# Shaping a minibinder against a DUF7674 protein

The target is a DUF7674 domain-containing protein from Enterobacterales. Its binding site spans several helices and neighbouring loops, mixing nonpolar and charged residues.

Target sequence: MTNDELIDKLNNFFPVFREIHGEHDGIYLIFGGFGTFFADLINLYGSGKVEEKSYFSQNIASIYKDEDILIKEIKNIFSFVDDLFLYQGDDVKDILNTCIFEAIMGSDYSYNLARKYLSKETYNHYLEITKRVI

Starting minibinder, 68 residues: MLEEIKDLANKLEELEEKGLSKKERIEKWEEFIKEFRKVVAKNPDLTMEERMALYAVFKGFYKWIMKP

Co-folded model of the target and the binder:
Amino acid sequence: MTNDELIDKLNNFFPVFREIHGEHDGIYLIFGGFGTFFADLINLYGSGKVEEKSYFSQNIASIYKDEDILIKEIKNIFSFVDDLFLYQGDDVKDILNTCIFEAIMGSDYSYNLARKYLSKETYNHYLEITKRVI
Amino acid sequence: MLEEIKDLANKLEELEEKGLSKKERIEKWEEFIKEFRKVVAKNPDLTMEERMALYAVFKGFYKWIMKP
């Protein structure tokens, strides 16, 4: 899958992110923003609070005030990440490591959610690359 | 804290003072990503505290680039 195909897939699957983030060039900018968006959703779900300094903070509390909508988006993002990790090559895995896994590891809530919603293979990878001490 | 992490944070602080255009800031993002990936590759044994510091710098760069 090419970088342009990855960008198109992300934007089609996550229109809320696309609307907030806007149009940009560059796979690492788009996935970097997506990882930040994902981390903010996880923190909102886990704490019930919006981090005031987050780029997405003003948007996500309003859009995701219904907890069922919020957890569904989180599940869908984990499914998207899992599919990419399992079936794409090393270049895509590097994008996931750099932009997604490094972004969400800063959230204490991410490990329980990842254990629940990633395949075992992808979750074990997440633990390994983030050096999680449990 | 690992010196490379401090170097990235200091670079962001310097860039924030320069009044760069949106296009220029996006170009700096690509440079930052290359340096960020080098720091990760050179330092496979970072502590959780150091990884959280790297993540904070990553978010700081992203937030700076996305300013109007």
């Amino acid at each position: 899958m090419t970088n342009d195909e990855l960008i198109d897939k992300l934007n089609n699957f996550f229109p809320v992110f696309r609307e907030i983030h806007g149009e940009h060039d560059g796979i690492y900018l788009i996935f970097g923003g997506f990882g930040t968006f994902f981390a903010d959703l996880i923190n909102l779900y886990g704490s019930g609070k919006v981090e005031e300094k987050s780029y997405f903070s003003q948007n996500i509390a309003s859009i995701y005030k219904d907890e069922d909508i919020l957890i569904k988006e989180i599940k869908n993002i984990f499914s998207f990440v899992d599919d990419l990790f399992l079936y794409q090559g090393d270049d895509v895995k590097d994008i996931l490591n750099t932009c997604i896994f490094e972004a969400i590891m800063g959230s204490d809530y991410s490990y329980n959610l990842a254990r629940k919603y990633l395949s075992k293979e992808t979750y074990n990878h997440y633990l390994e690359i983030t050096k999680r001490v449990i | 804290m690992l010196e490379e992490i401090k170097d990235l944070a200091n670079k962001l602080e310097e860039l924030e003072e320069k009044g760069l255009s949106k296009k220029e800031r996006i170009e700096k993002w690509e440079e930052f990503i290359k340096e960020f990936r080098k720091v990760v590759a050179k330092n496979p044994d970072l502590t959780m505290e150091e990884r959280m510091a790297l993540y904070a710098v990553f978010k700081g760069f992203y937030k700076w680039i996305m300013k109007p």

All structures and changes in binding described here are predicted, not measured. Target residues are always called so, and other residues belong to the binder. Each round mutates the incumbent, the best design so far, and is compared with it.

## Round 1: I65V

I65, in helix 3, grazes target L29. What does I65V do to the strength of the complex?

It is predicted to strengthen it, and V65 is kept. Valine also just brushes target L29, while Y62 loses contact with target F56. The contacts do not explain the gain.

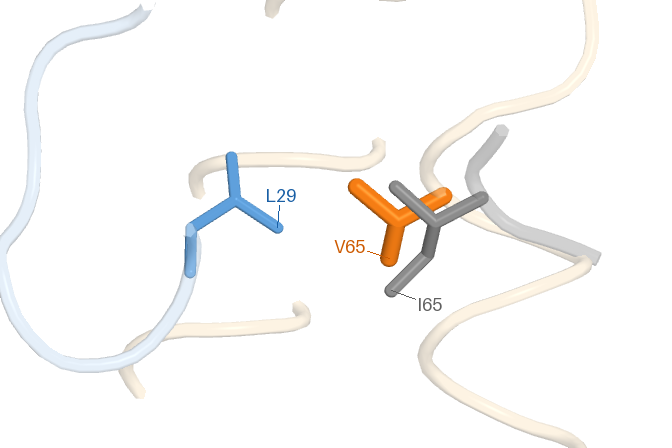
I65V beside target L29, with the old side chain gray, the new one orange and the target blue. Each close-up shows one of several predicted models, with close polar atoms joined by dashes; a bond that most other predictions lack is treated as absent in the text.

## Round 2: I33L, L46Q and Y55W

I33, in helix 2, rests on target Y28, and loop residue L46 skims target K131. Y55, in helix 3, hydrogen-bonds to target T36 and lies against target E102 and A103. What verdict would you give these mutations?

Favourable; predicted binding goes up, and all three carry forward. In a shifted pose, L33 still meets target Y28, and Q46 hydrogen-bonds to the backbone of target T130. W55 covers target A39, N43 and G106 and hydrogen-bonds to the backbone of target A103. Its broader ring may help, but this round cannot apportion credit.

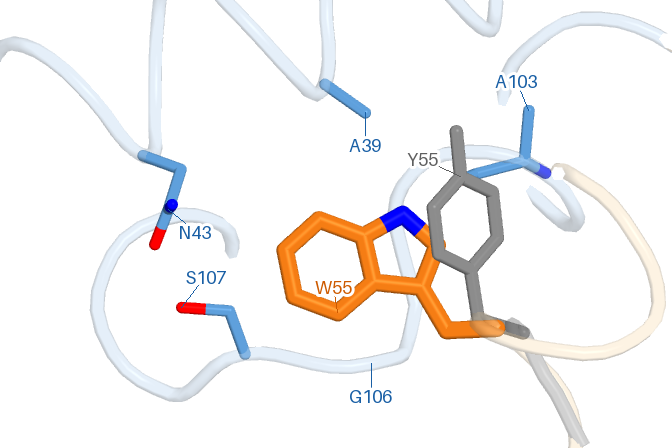
Y55W among target A39, N43, A103 and G106, with the old binder overlaid on the new pose.

## Round 3: R37K

R37, in helix 2, forms a salt bridge with target D94. Is binding diminished in the R37K variant?

Yes, greatly, according to the prediction. Lysine keeps the bridge and adds a hydrogen bond to target T98, but M48, R51 and W55 lose contacts. Those losses along helix 3 may outweigh the local gain.

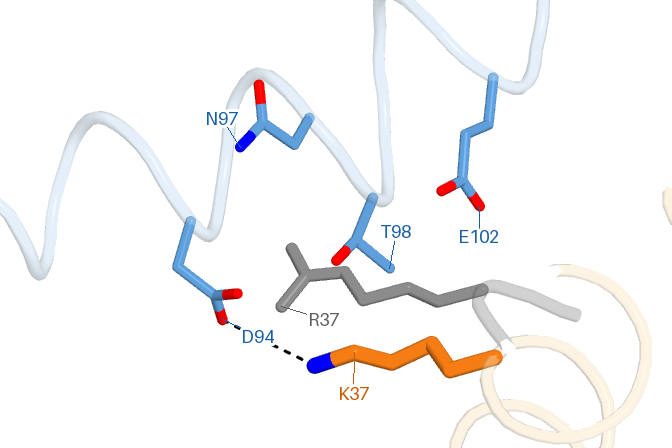
R37K near target D94 and T98.

## Round 4: R51E, Y62L and K63Q

All three positions lie in helix 3. R51 hydrogen-bonds to target Y111 and the backbone of target T130 and K131. Y62 hydrogen-bonds to target H21 and nestles among target L29, G32, G33 and their neighbours. K63 contacts target K53 and Y55. What do these mutations do to the complex?

They weaken it sharply in the model. The pose moves, E51 sits near the like-charged target E102, L62 retains only target L29 and G32, and Q63 loses a backbone hydrogen bond. Repulsion and lost contacts could both contribute.

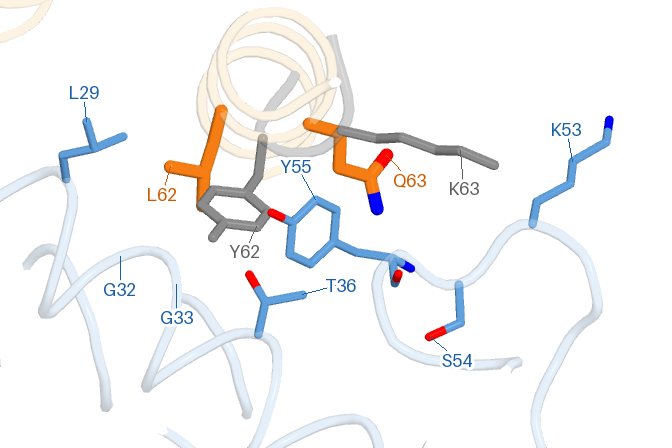
Y62L and K63Q with target L29, G32, K53 and Y55.

## Round 5: W55Y

W55 spans target A39, N43 and G106 and hydrogen-bonds to the backbone of target A103. How would you judge a return to tyrosine?

Unfavourable; computed binding drops steeply. Tyrosine merely leans on target A103. This single reversal suggests that tryptophan's larger surface, and perhaps its ring NH, suits the site.

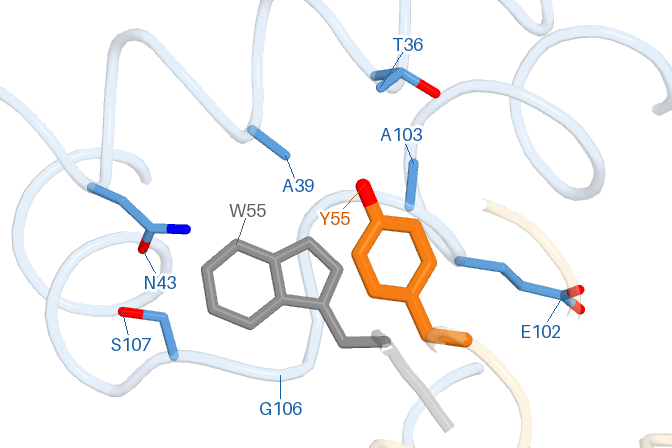
W55Y with target A39, N43, A103 and G106.

## Round 6: M48R

M48, in helix 3, lies against target S107 and D108. Is binding diminished by M48R?

Yes, predicted binding is much diminished. Arginine hydrogen-bonds to target Y111 and the backbone of target M105 and T130, but approaches the positive target R132. The pose shifts, and I26 and W29 give up some contacts. The new bonds may not repay the cost of bringing like charges together.

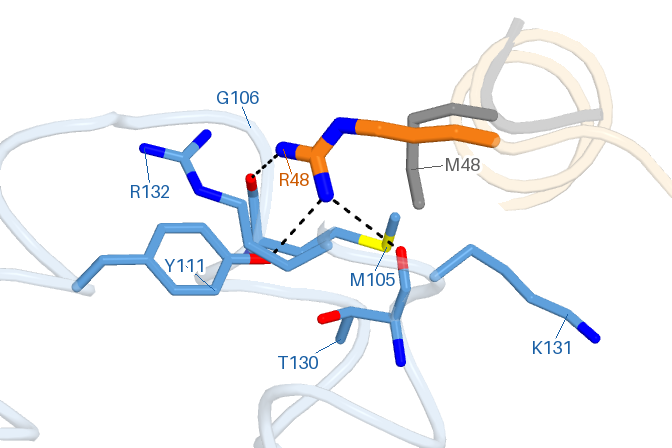
M48R among target M105, Y111, T130 and R132, with the old binder overlaid on the new pose.

## Round 7: M48E and Y62W

M48 touches target S107 and D108, while Y62 fits over target G32 and G33 and hydrogen-bonds to target H21. What does this pair do to the strength of the complex?

It is expected to weaken it severely. No reliable pose emerges, so the new contacts are unknown. Glutamate might repel target D108, or tryptophan might be too bulky for the tyrosine's place.

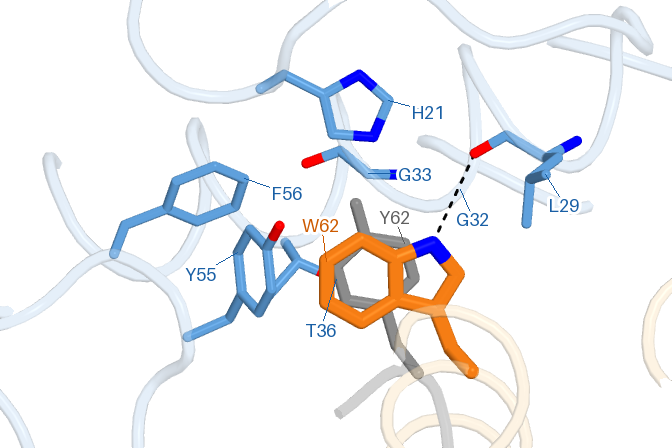
Y62W with target H21, L29, G32 and G33.

## Round 8: F36R

F36, in helix 2, presses against target E102 and M105. What verdict would you give F36R?

Favourable; modelled binding rises, and R36 joins the incumbent. Arginine lies along target T98 and forms a salt bridge with target E102, probably suiting that acid better than a nonpolar ring does. The binder also resettles, bringing Q46 against target K131 and M48 against target M105.

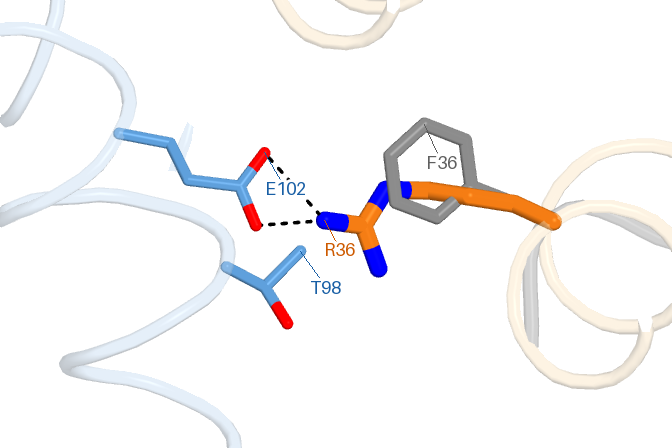
F36R beside target T98 and E102, with the old binder overlaid on the new pose.

## Round 9: L33I, R37K and W55Y

L33 rests on target Y28, R37 now only brushes target Y28 and D94, and W55 covers target C99, E102 and A103. Is binding diminished in this triple variant?

Yes, it is predicted to fall. I33 stays on target Y28, K37 bridges to target D94, and the tyrosine at 55 misses target C99. Reduced packing may be responsible, though the mutations' effects cannot be separated here.

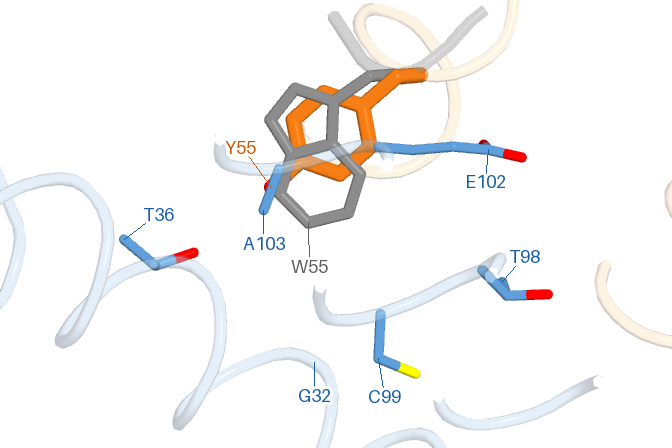
W55Y near target C99, E102 and A103.

## Round 10: L33I

L33 has target Y28 as its partner. What does L33I alone do to the complex?

It weakens it in the prediction. Isoleucine touches the same residue, and R37 even gains a hydrogen bond to it, so the contacts offer no explanation. Leucine's shape or greater preference for helices may matter.

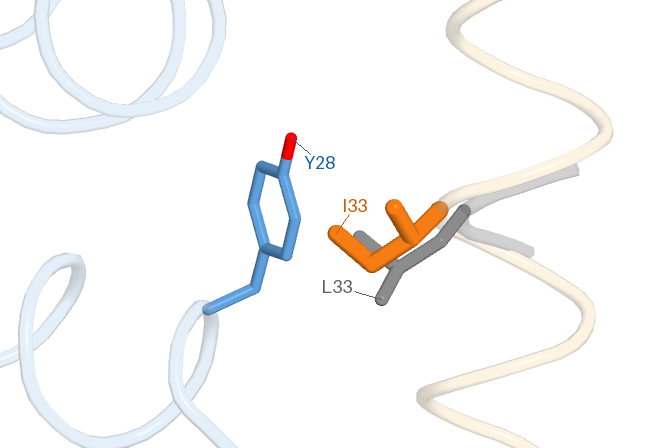
L33I against target Y28.

## Round 11: M48S, W55Q and K63H

M48 now sits among target M105, Y111, K131 and R132. W55 covers target C99, E102 and A103, and K63 grazes target K53. How would you rate these mutations?

Unfavourable; predicted binding goes far down. S48 finds no steady partner, Q55 trades ring packing for a hydrogen bond to the backbone of target A103, and H63 stays peripheral. Removing two large nonpolar side chains is a plausible cause.

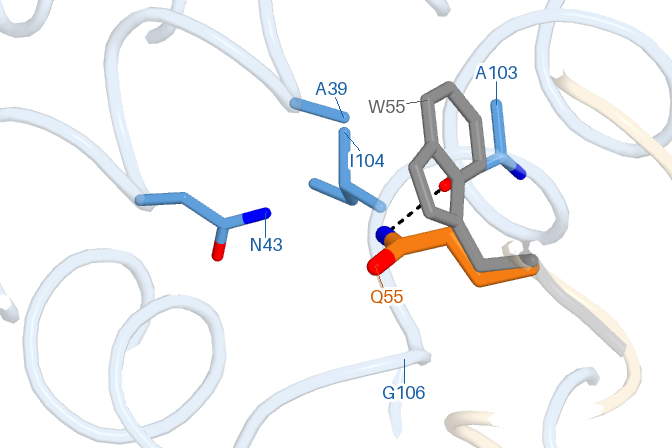
W55Q near target A39, N43 and A103, with the old binder overlaid on the new pose.

## Round 12: L33S and K63H

L33 leans on target Y28, while K63 hardly reaches target K53. Is binding diminished when both are mutated?

Yes, computed binding is far weaker. Both positions keep their partners, but Q46, W55 and F58 lose contacts. Small, polar serine probably covers the target's aromatic ring poorly, although histidine may share the blame.

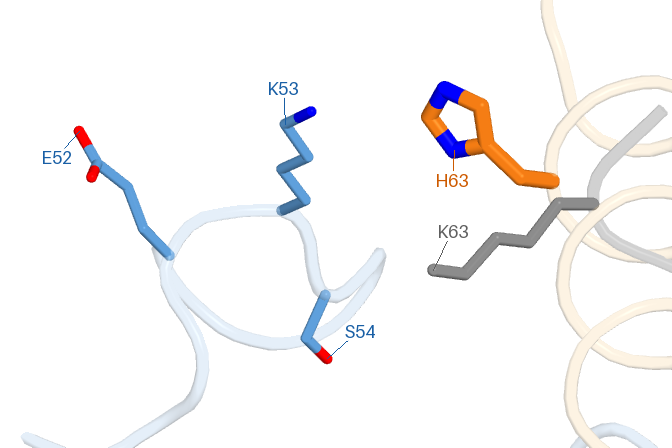
K63H beside target E52, K53 and S54.

## Round 13: R36M

R36 touches target T98 and pairs with the charge of target E102. What does R36M do to the strength of the complex?

It is predicted to weaken it greatly. Methionine still meets target E102 but cannot form a salt bridge, and the pose shifts, undoing the Q46 and M48 contacts gained in round 8. With phenylalanine and methionine both trailing arginine, positive charge appears important here.

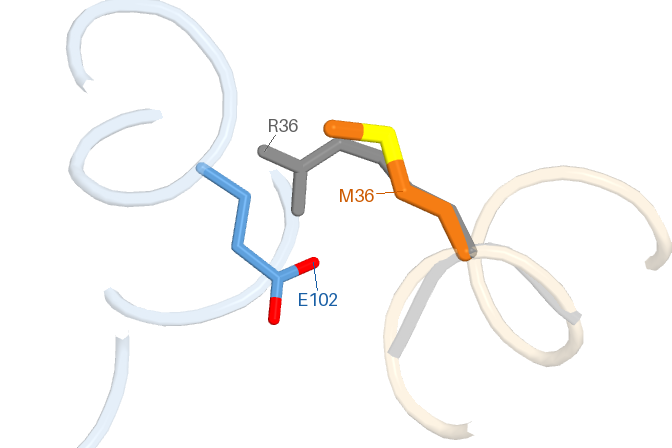
R36M beside target E102, with the old binder overlaid on the new pose.

## Round 14: M48L and K59A

M48 is tucked among target M105, Y111, K131 and R132, and K59, also in helix 3, skims target T36. What verdict would you give this pair?

Unfavourable; modelled binding falls sharply. In an altered pose, L48 rests on target D108 instead, and A59 makes only glancing contacts. Branched leucine may fit less well than flexible methionine, but losing the lysine could also matter.

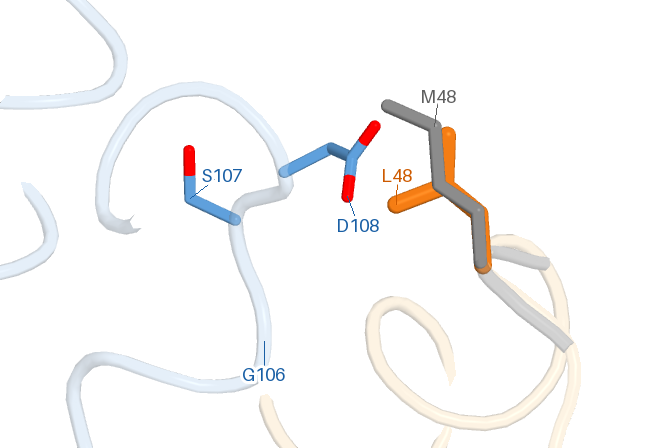
M48L near target G106, S107 and D108, with the old binder overlaid on the new pose.

## Round 15: K59R

K59 makes only light contact with target T36. Is binding diminished in the K59R variant?

Yes, the predicted loss is large. Arginine preserves the charge and just brushes target K53 and Y55. These contacts do not account for the drop.

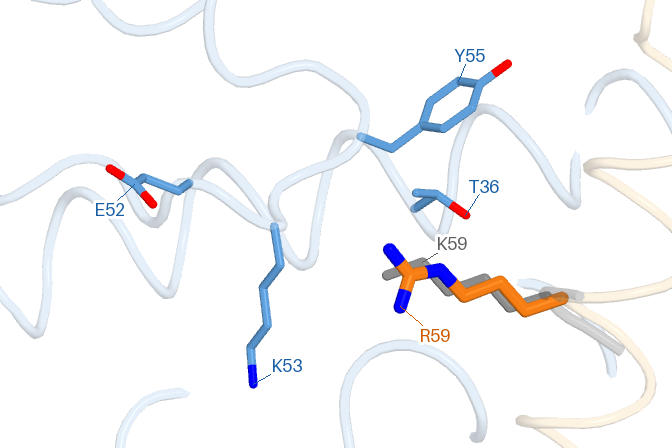
K59R with target T36, K53 and Y55.

## Round 16: Q46D and M52Y

Loop residue Q46 lies against target K131, and M52, in helix 3, against target M105. What do these mutations do to the complex?

They are predicted to strengthen it, and both are kept. D46 forms a salt bridge with target K131, while Y52 covers target M105 and extends to target G106. Charge pairing, broader packing or both may supply the gain.

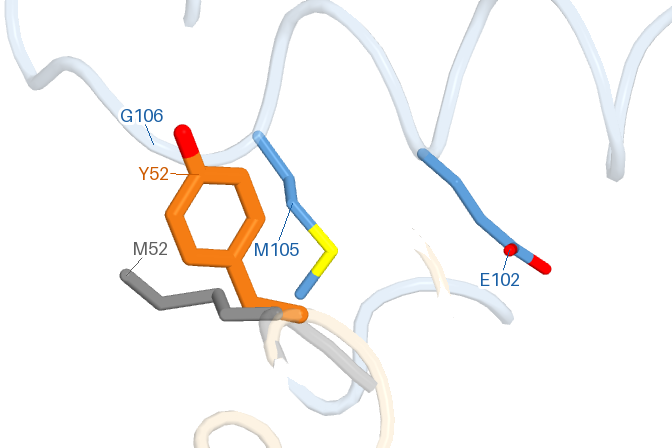
M52Y with target E102, M105 and G106.

## What this target wants

The round 16 variant is the best overall, with far better predicted binding than the start. It carries I33L, F36R, L46D, M52Y, Y55W and I65V.

Final sequence: MLEEIKDLANKLEELEEKGLSKKERIEKWEEFLKERRKVVAKNPDDTMEERYALWAVFKGFYKWVMKP

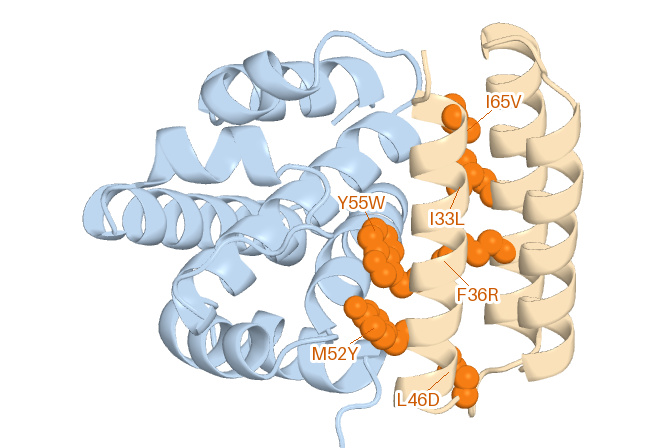
The final complex, with the target pale blue, the binder pale orange and side chains that differ from the start as orange spheres.

The predictions favour extensive packing from two binder helices. In helix 2, W29 and L33 meet target Y28, with leucine preferred to isoleucine. In helix 3, tryptophan outperforms tyrosine at position 55, beside target A103, while flexible M48 and aromatic Y52 engage target M105. F58 and Y62 lay their rings over target G32, Y62 hydrogen-bonds to target H21, and nonpolar V65 and M66 meet target L29.

They also favour complementary charges: arginine at 36 and 51 beside target E102, and aspartate at 46 beside target K131. The evidence for positions 46, 51, 52 and 62 comes only from combined mutations.

The predictions argue against placing an acid near target E102, putting arginine at 48 near target R132, or shrinking the large side chains that pack against the target. Even swaps that preserve charge, R37K and K59R, can carry a heavy predicted cost, and extra hydrogen bonds do not guarantee a better design.